# Mutating a nanobody against a bacterial GOLD domain-containing protein

The target, a bacterial GOLD domain-containing protein: MRKTVLLSLLMVFCSFEEGVEIVSLEHSDSCVVDVFKNSAKVDINVGPGVIHVIHHNAYLNCCLDDITLDIKMIGNIIEVYENEIVDEPCRCTCPFRVAFTIKVPSRGFYIMRIYTEGKLVYENGIFVP

The starting nanobody: DVQLVESGGGVVQPGGSLRLSCVASGYISSFAVMGWYRQAPGKEREKVAHITSSGIAVYADSAKGRFTISRDESKNTVYLQMNSLRPEDTAAYYCRAISKATRDKYWGQGTLVTVSS

In silico complex, binder last:
Amino acid sequence: MRKTVLLSLLMVFCSFEEGVEIVSLEHSDSCVVDVFKNSAKVDINVGPGVIHVIHHNAYLNCCLDDITLDIKMIGNIIEVYENEIVDEPCRCTCPFRVAFTIKVPSRGFYIMRIYTEGKLVYENGIFVP
Amino acid sequence: DVQLVESGGGVVQPGGSLRLSCVASGYISSFAVMGWYRQAPGKEREKVAHITSSGIAVYADSAKGRFTISRDESKNTVYLQMNSLRPEDTAAYYCRAISKATRDKYWGQGTLVTVSS
């Protein structure tokens, strides 16, 4: 009974800290046109407990086969890592459109950082209702 | 813990057909890429084709129009249908896969294809 109560409290506490997750991911299959060139173009739309992200110009290997996302949260900072999967890399990079949705554990203010192949490319504050 | 096992190799006359299969065994996560490479005697290993989990196929020039790659996600299997075979297609054919979760890369042991009269 004491273990059950402690486990319930730990699960609630861990859920708030481990509640951030990627619930959808889509990306373009080929290079897109990048009219922004020297800066990340990221559109963010929020809903109750969710953040919808469109990263219009993720620069990745031209021979891209897939993209994976890693996500973690430290305090109110959400870090999203866009990682390429490439069977045989090309000598070039080009922009890809990457769209994803994040579920967050509570309403409030977050700082979102997006890393593309380990390089920080976007940082902004986001209020989630 | 992932093993790739090829089958379907053999001896065939020019103009003939073969279908290669590669089954992934062990603990199975999804693969971002499954495909085929080949190595002829005295040559470097070269890509033949690969197919992504979204179904996008990529072919080497030597394979276009003659070979068709496909995958069956329910069986963790990739196929290479080889038609209009030529003596220059003679090689050991190797299965290749890349795990989506870990990005680990895997090779099979190979299956021999011989095209000769």

The site is an acidic surface, with Asp65, Asp66 and Asp70 on strands and Asp29, Asp87 and Glu88 on loops. The target's Ile85 offers a hydrophobic foothold among them. The nanobody meets this surface with all three CDRs and with framework residues Tyr37 and Lys47. Numbering is sequential along each chain and follows no antibody scheme.

Every structure and every effect on binding described here comes from computation rather than experiment. Each mutant is built on the current lead, the best design so far, and compared with it.

## Arg100

With arginine in place of Lys100, in CDR3, predicted affinity is higher. The lysine forms a salt bridge with the target's Asp66 and rests against Thr68. Arginine keeps the Thr68 contact, pairs with Asp70 instead and hydrogen-bonds to the backbone of Leu69, while the binder's Val33 picks up target Ile85. The charge is unchanged, so the benefit probably comes from the guanidinium group's longer reach and extra hydrogen-bond donors. This mutant becomes the current lead.

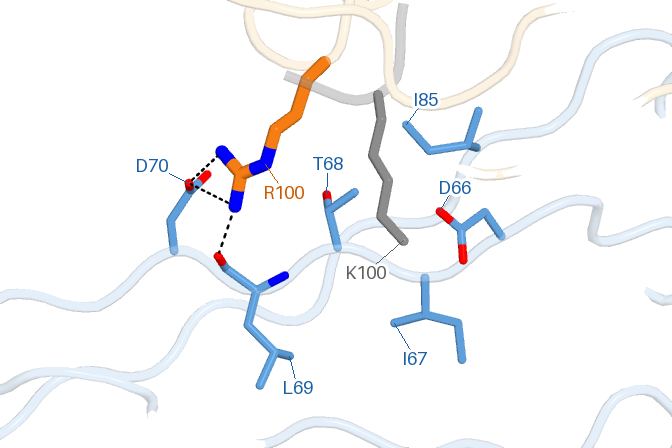
Arginine in place of Lys100 near target Asp66, Thr68 and Asp70, with the old side chain gray, the new one orange and target residues blue. These views use one predicted model apiece and draw its polar contacts as dashes; the text follows the consensus of the predictions, so the two can differ.

## Leu32, Tyr50 and Trp96

Leucine in place of Ala32, tyrosine in place of His50 and tryptophan in place of Arg96 bring a large predicted loss. In the lead, these CDR1, CDR2 and CDR3 residues meet the target's Ile85, Asp65 and Asp87, respectively. The mutant cannot be placed reliably on the target. Added bulk and removal of the Arg96 salt bridge are both plausible causes.

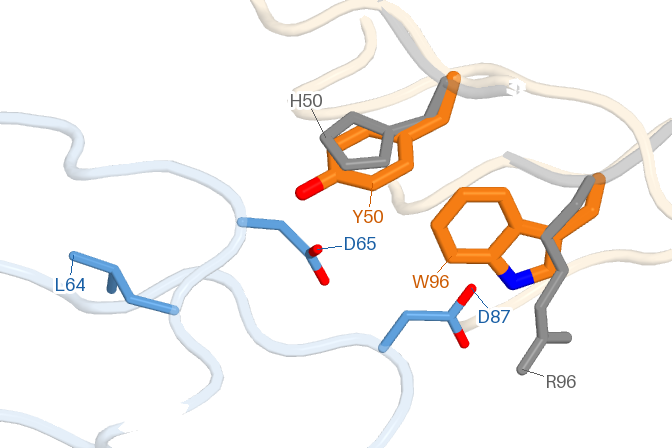
Tyr50 and Trp96 overlaid on the lead's pose, with target Leu64, Asp65 and Asp87.

## Arg50, Leu100 and Ile103

Combining arginine in place of His50, leucine in place of Arg100 and isoleucine in place of Arg103 is predicted to impair binding severely. Arg50 gains a salt bridge and a backbone hydrogen bond with the target's Asp65. In CDR3, however, Leu100 only grazes Thr68 and Ile103 only grazes Ile85, and the salt bridges to target Asp70 and Glu117 are gone. Those losses seem to outweigh the new ion pair.

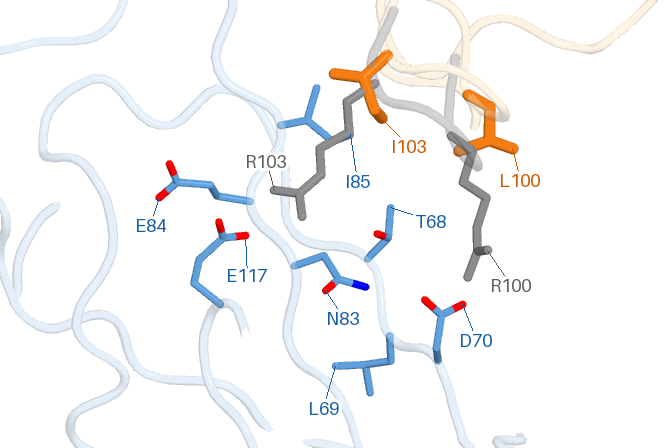
Leu100 and Ile103 with target Thr68, Asp70, Ile85 and Glu117.

## His103

Histidine in place of Arg103 makes predicted affinity much lower. The arginine lies along the target's Ile85, hydrogen-bonds to the Glu84 backbone and forms a salt bridge with Glu117. Histidine keeps only the Ile85 contact, and the binder's Val33 loses its hold on that same residue. Shorter and mostly uncharged, histidine apparently cannot do the polar half of the job.

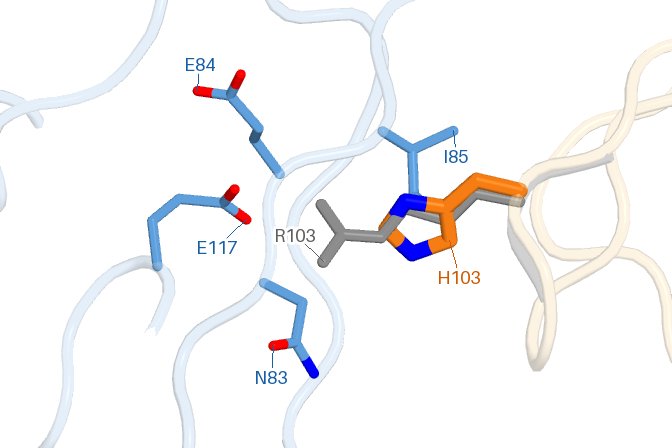
Histidine in place of Arg103, with target Glu84, Ile85 and Glu117.

## Ile34, Lys52 and Arg105

Isoleucine in place of Met34, lysine in place of Thr52 and arginine in place of Lys105 leave predicted affinity about the same. Position 34, in CDR1, makes no lasting contact either way. In CDR2, Lys52 trades the target's Asp66 for Asp65 and a hydrogen bond to the Leu64 backbone. In CDR3, Arg105 keeps the lysine's backbone bond to Val86 but not to Asp87. The nanobody shifts and its Lys47 loses a salt bridge to Asp65, so gains and losses may cancel. The lead stands.

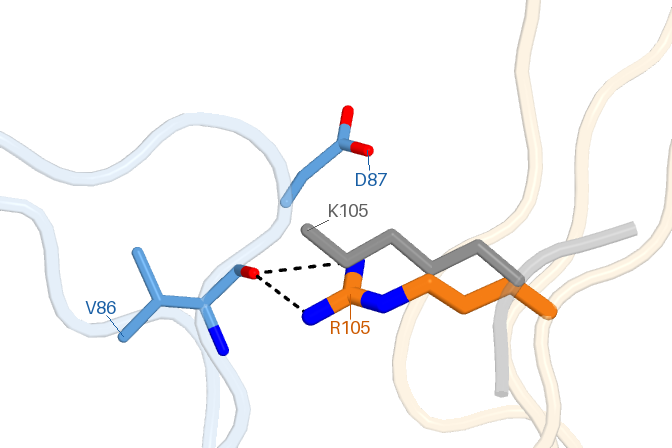
Arginine in place of Lys105, with target Val86 and Asp87.

## Tyr32, Asp33 and Thr50

A large predicted loss follows from tyrosine in place of Ala32, aspartate in place of Val33 and threonine in place of His50. No credible binding pose emerges. In the lead, both CDR1 residues touch the target's Ile85, and His50 touches Asp65. Tyrosine may crowd that space, and aspartate brings negative charge toward an acidic surface, but their effects cannot be separated.

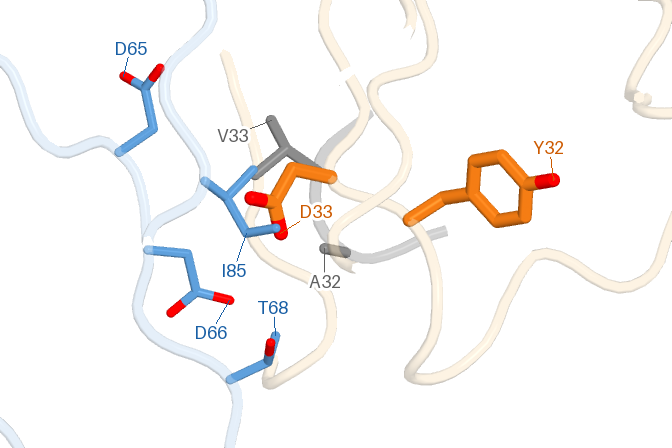
Tyr32 and Asp33 overlaid on the lead's pose, with target Asp65, Asp66 and Ile85.

## Arg105

On its own, arginine in place of Lys105 leaves predicted affinity essentially unchanged. Both side chains hydrogen-bond to the target backbone at Val86 and Asp87, which suggests that either long, basic donor will serve. Nearby contacts rearrange, with the binder's Val33 moving from Ile85 to Asp65 and Asp87, to no net advantage. The lead keeps its lysine.

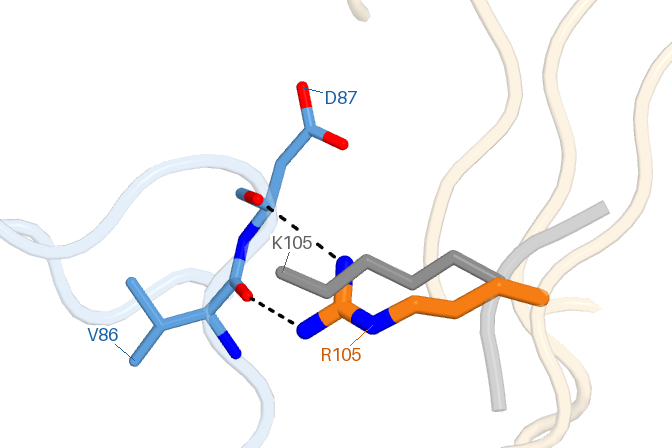
Arginine in place of Lys105, beside target Val86 and Asp87.

## Ser103

Serine in place of Arg103 is predicted to impair binding greatly. It scarcely reaches the target's Ile85 and makes neither the Glu84 backbone bond nor the Glu117 salt bridge. The nanobody also shifts, and its Lys47 and His50 let go of Asp65. As with histidine, the likely problem is lost reach and charge.

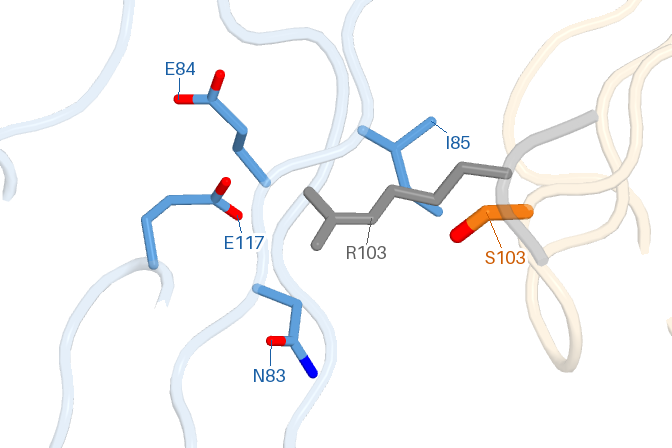
Serine in place of Arg103, with target Glu84, Ile85 and Glu117.

## Ser32, Arg98 and Gly100

With serine in place of Ala32, arginine in place of Ile98 and glycine in place of Arg100, predicted affinity is far lower. The model finds no dependable pose. In the lead, Ala32 and CDR3's Ile98 both give the target's Ile85 a nonpolar partner, and here both turn polar. Glycine also removes the side chain that reaches Asp70 and may loosen the loop. Any of these could contribute.

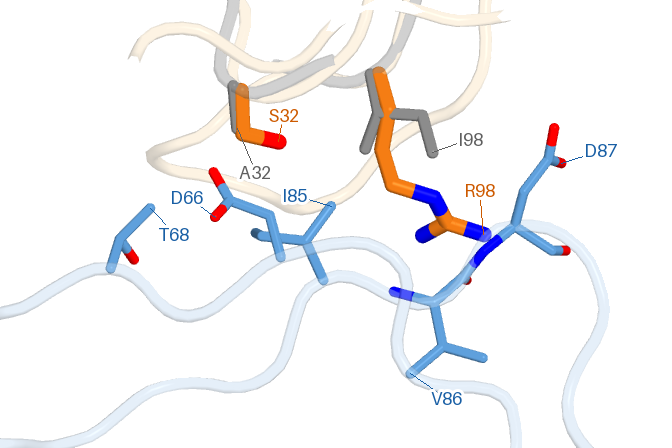
Ser32 and Arg98 overlaid on the lead's pose, with target Asp66, Ile85 and Asp87.

## Ile33, Ala50 and Tyr103

Isoleucine in place of Val33, alanine in place of His50 and tyrosine in place of Arg103 produce a large predicted loss. The pose is too uncertain to read contacts from. Tyrosine cannot reproduce the salt bridge to the target's Glu117, which fits the other results at 103, though a larger residue beside Ile85 and a smaller one beside Asp65 may also matter.

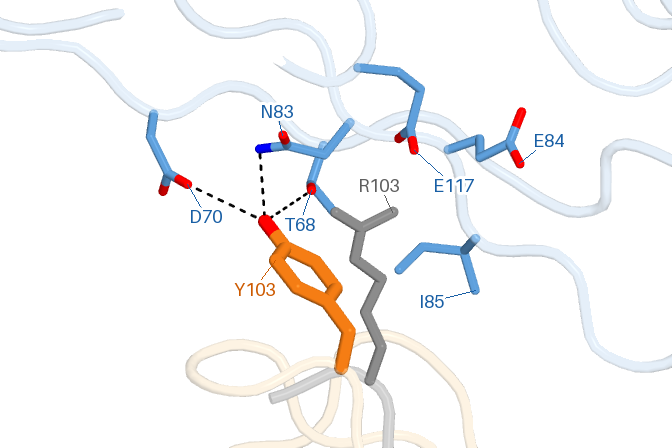
Tyrosine in place of Arg103, with target Glu84, Ile85 and Glu117.

## Ser52, Glu96 and Phe98

Predicted affinity is much lower with serine in place of Thr52, glutamate in place of Arg96 and phenylalanine in place of Ile98. No trustworthy complex results. Reversing the charge at 96 would turn attraction to the target's Asp87 into repulsion, making it the obvious suspect. Still, phenylalanine may fit poorly against Ile85, and serine trims the residue that touches Asp66.

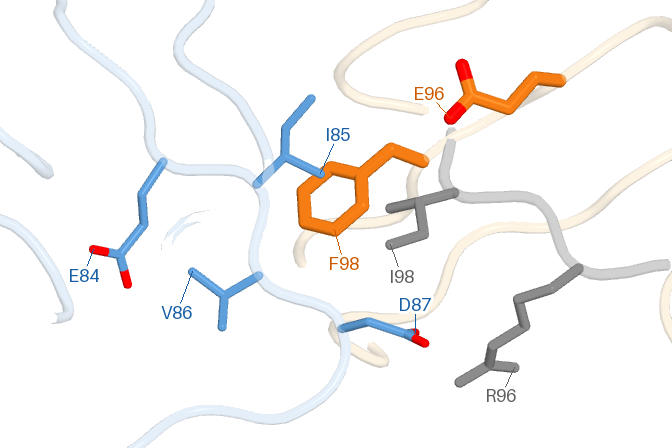
Glu96 and Phe98 with target Ile85, Val86 and Asp87.

## His32

Histidine in place of Ala32 is enough for a large predicted loss. Alanine sets its methyl group against the target's Ile85, whereas the histidine mutant has no well-defined pose. There is probably little room here, which would also fit the mutants carrying leucine or tyrosine. The serine mutant is harder to interpret, given its accompanying mutations.

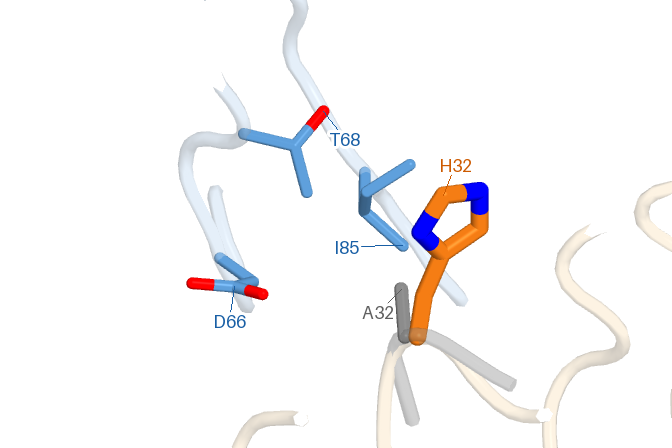
Histidine in place of Ala32, with target Asp66, Thr68 and Ile85.

## Ile33, Lys96 and Glu103

Together, isoleucine in place of Val33, lysine in place of Arg96 and glutamate in place of Arg103 are predicted to impair binding sharply. Ile33 spreads across the target's Ile85, Val86 and Asp87, and Lys96 preserves the Asp87 salt bridge. Glu103, however, makes no stable contact, and in the shifted pose the binder's Ile98 leaves Ile85. Charge reversal at 103 is the likeliest cause, although it is not isolated.

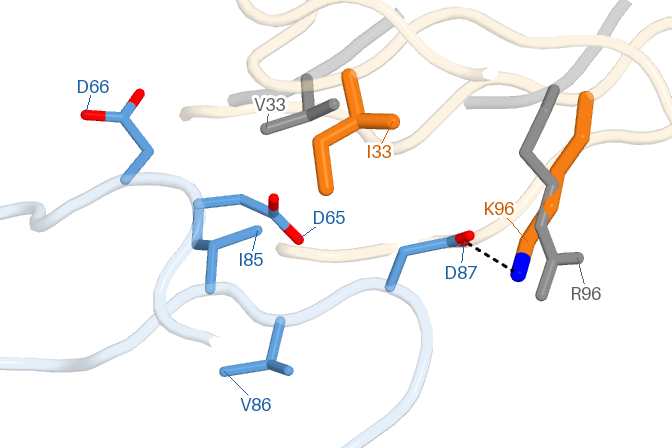
Ile33 and Lys96 with target Ile85, Val86 and Asp87.

## Pro52, Asp96 and Thr103

Proline in place of Thr52, aspartate in place of Arg96 and threonine in place of Arg103 give far lower predicted affinity. The mutant finds no convincing position on the target. It lacks the arginines that pair with the target's Asp87 and Glu117, and proline may distort CDR2 near Asp66, so there are several possible explanations.

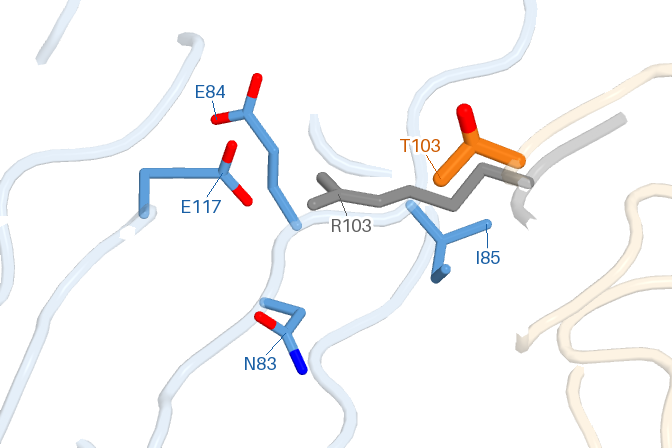
Thr103 overlaid on the lead's pose, with target Glu84, Ile85 and Glu117.

## His52

Histidine in place of Thr52 causes a large predicted loss. Threonine sits against the target's Asp66, but with histidine the pose becomes unreliable. Size alone is a poor explanation, since the mutant carrying lysine here matches the lead. A rigid ring may be harder to accommodate than a flexible chain, though the contacts do not settle it.

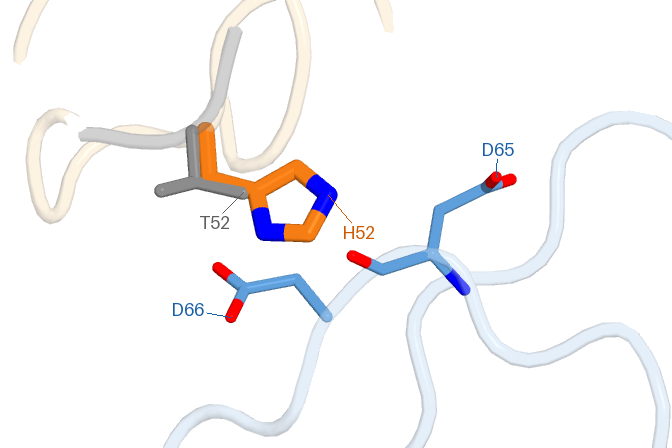
His52 overlaid on the lead's pose, with target Asp65 and Asp66.

## Phe96

With phenylalanine in place of Arg96, predicted affinity is much lower. No secure pose is found, and the ring cannot replace the salt bridge to the target's Asp87. This single mutation supports a need for positive charge here: the mutants with tryptophan, glutamate or aspartate also lack a pose, while the one with lysine retains it.

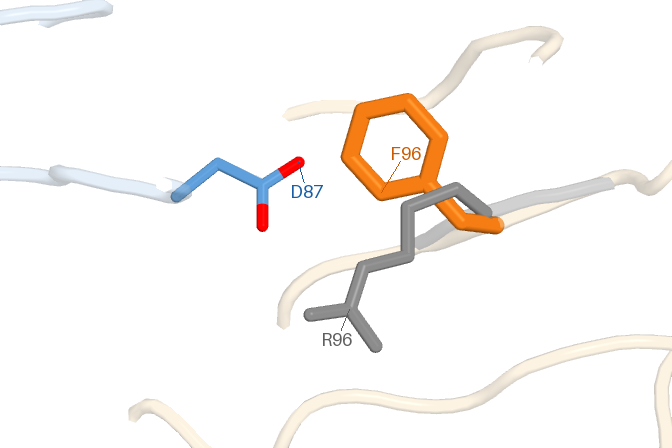
Phe96 overlaid on the lead's pose, with target Asp87.

## Arg54, Ile57 and Arg105

Arginine in place of Ser54, isoleucine in place of Ala57 and arginine in place of Lys105 yield a predicted gain. In CDR2, Ser54 has no lasting contact, whereas Arg54 forms a salt bridge with the target's Asp29, lies against His27 and hydrogen-bonds to its backbone. Position 57, also in CDR2, stays off the target, and Arg105 keeps the backbone bonds to Val86 and Asp87. Because Arg105 alone is neutral, Arg54 is the most plausible source of the improvement, though it is never tested separately. All three mutations pass into the new lead.

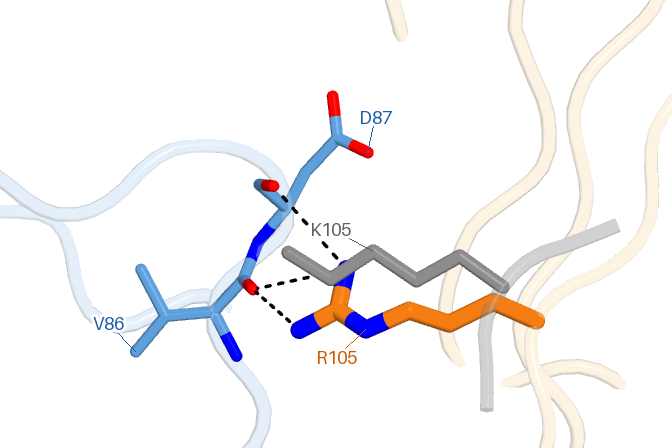
Arginine in place of Lys105, shown with target Val86 and Asp87.

## The resulting design

That last mutant is the best overall: DVQLVESGGGVVQPGGSLRLSCVASGYISSFAVMGWYRQAPGKEREKVAHITSRGIIVYADSAKGRFTISRDESKNTVYLQMNSLRPEDTAAYYCRAISRATRDRYWGQGTLVTVSS

It differs from the start by Arg54, Ile57, Arg100 and Arg105. Its predicted affinity is much higher, though the modelled interface is only moderately confident. In this complex Arg100 pairs with the target's Asp66 and Arg103 with Asp70, so the exact partners of these arginines are best treated as provisional.

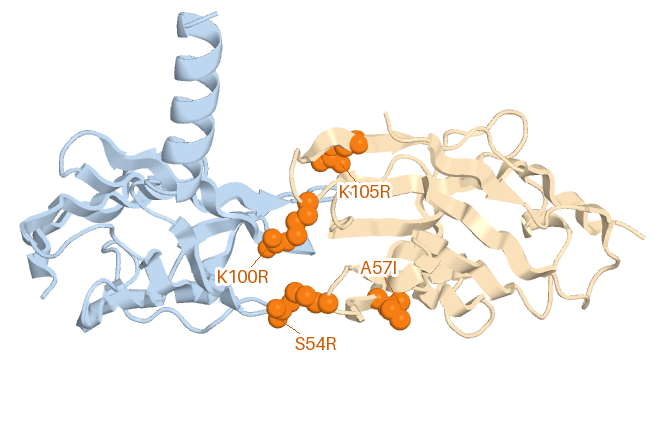
The final complex, with the target pale blue, the binder pale orange and side chains that differ from the start as orange spheres.

## What this target wants from a binder

The predictions favor long, basic side chains that reach the target's carboxylates and backbone. The clearest cases are the binder's Arg96, facing Asp87, and Arg103, which combines a salt bridge with contact along Ile85. Arginine is preferred to lysine at 100, either serves at 105, and arginine at 54 probably helps by reaching Asp29.

Around these, the modelled interface keeps a small Ala32 and an aliphatic Ile98 against target Ile85, with Val33, His50 and Thr52 near Asp65, and framework Tyr37 and Lys47 at Asp87 and Glu88. The predictions argue against bulk at 32, histidine at 52, acidic residues facing the site, and neutral replacements for the arginines at 96 and 103.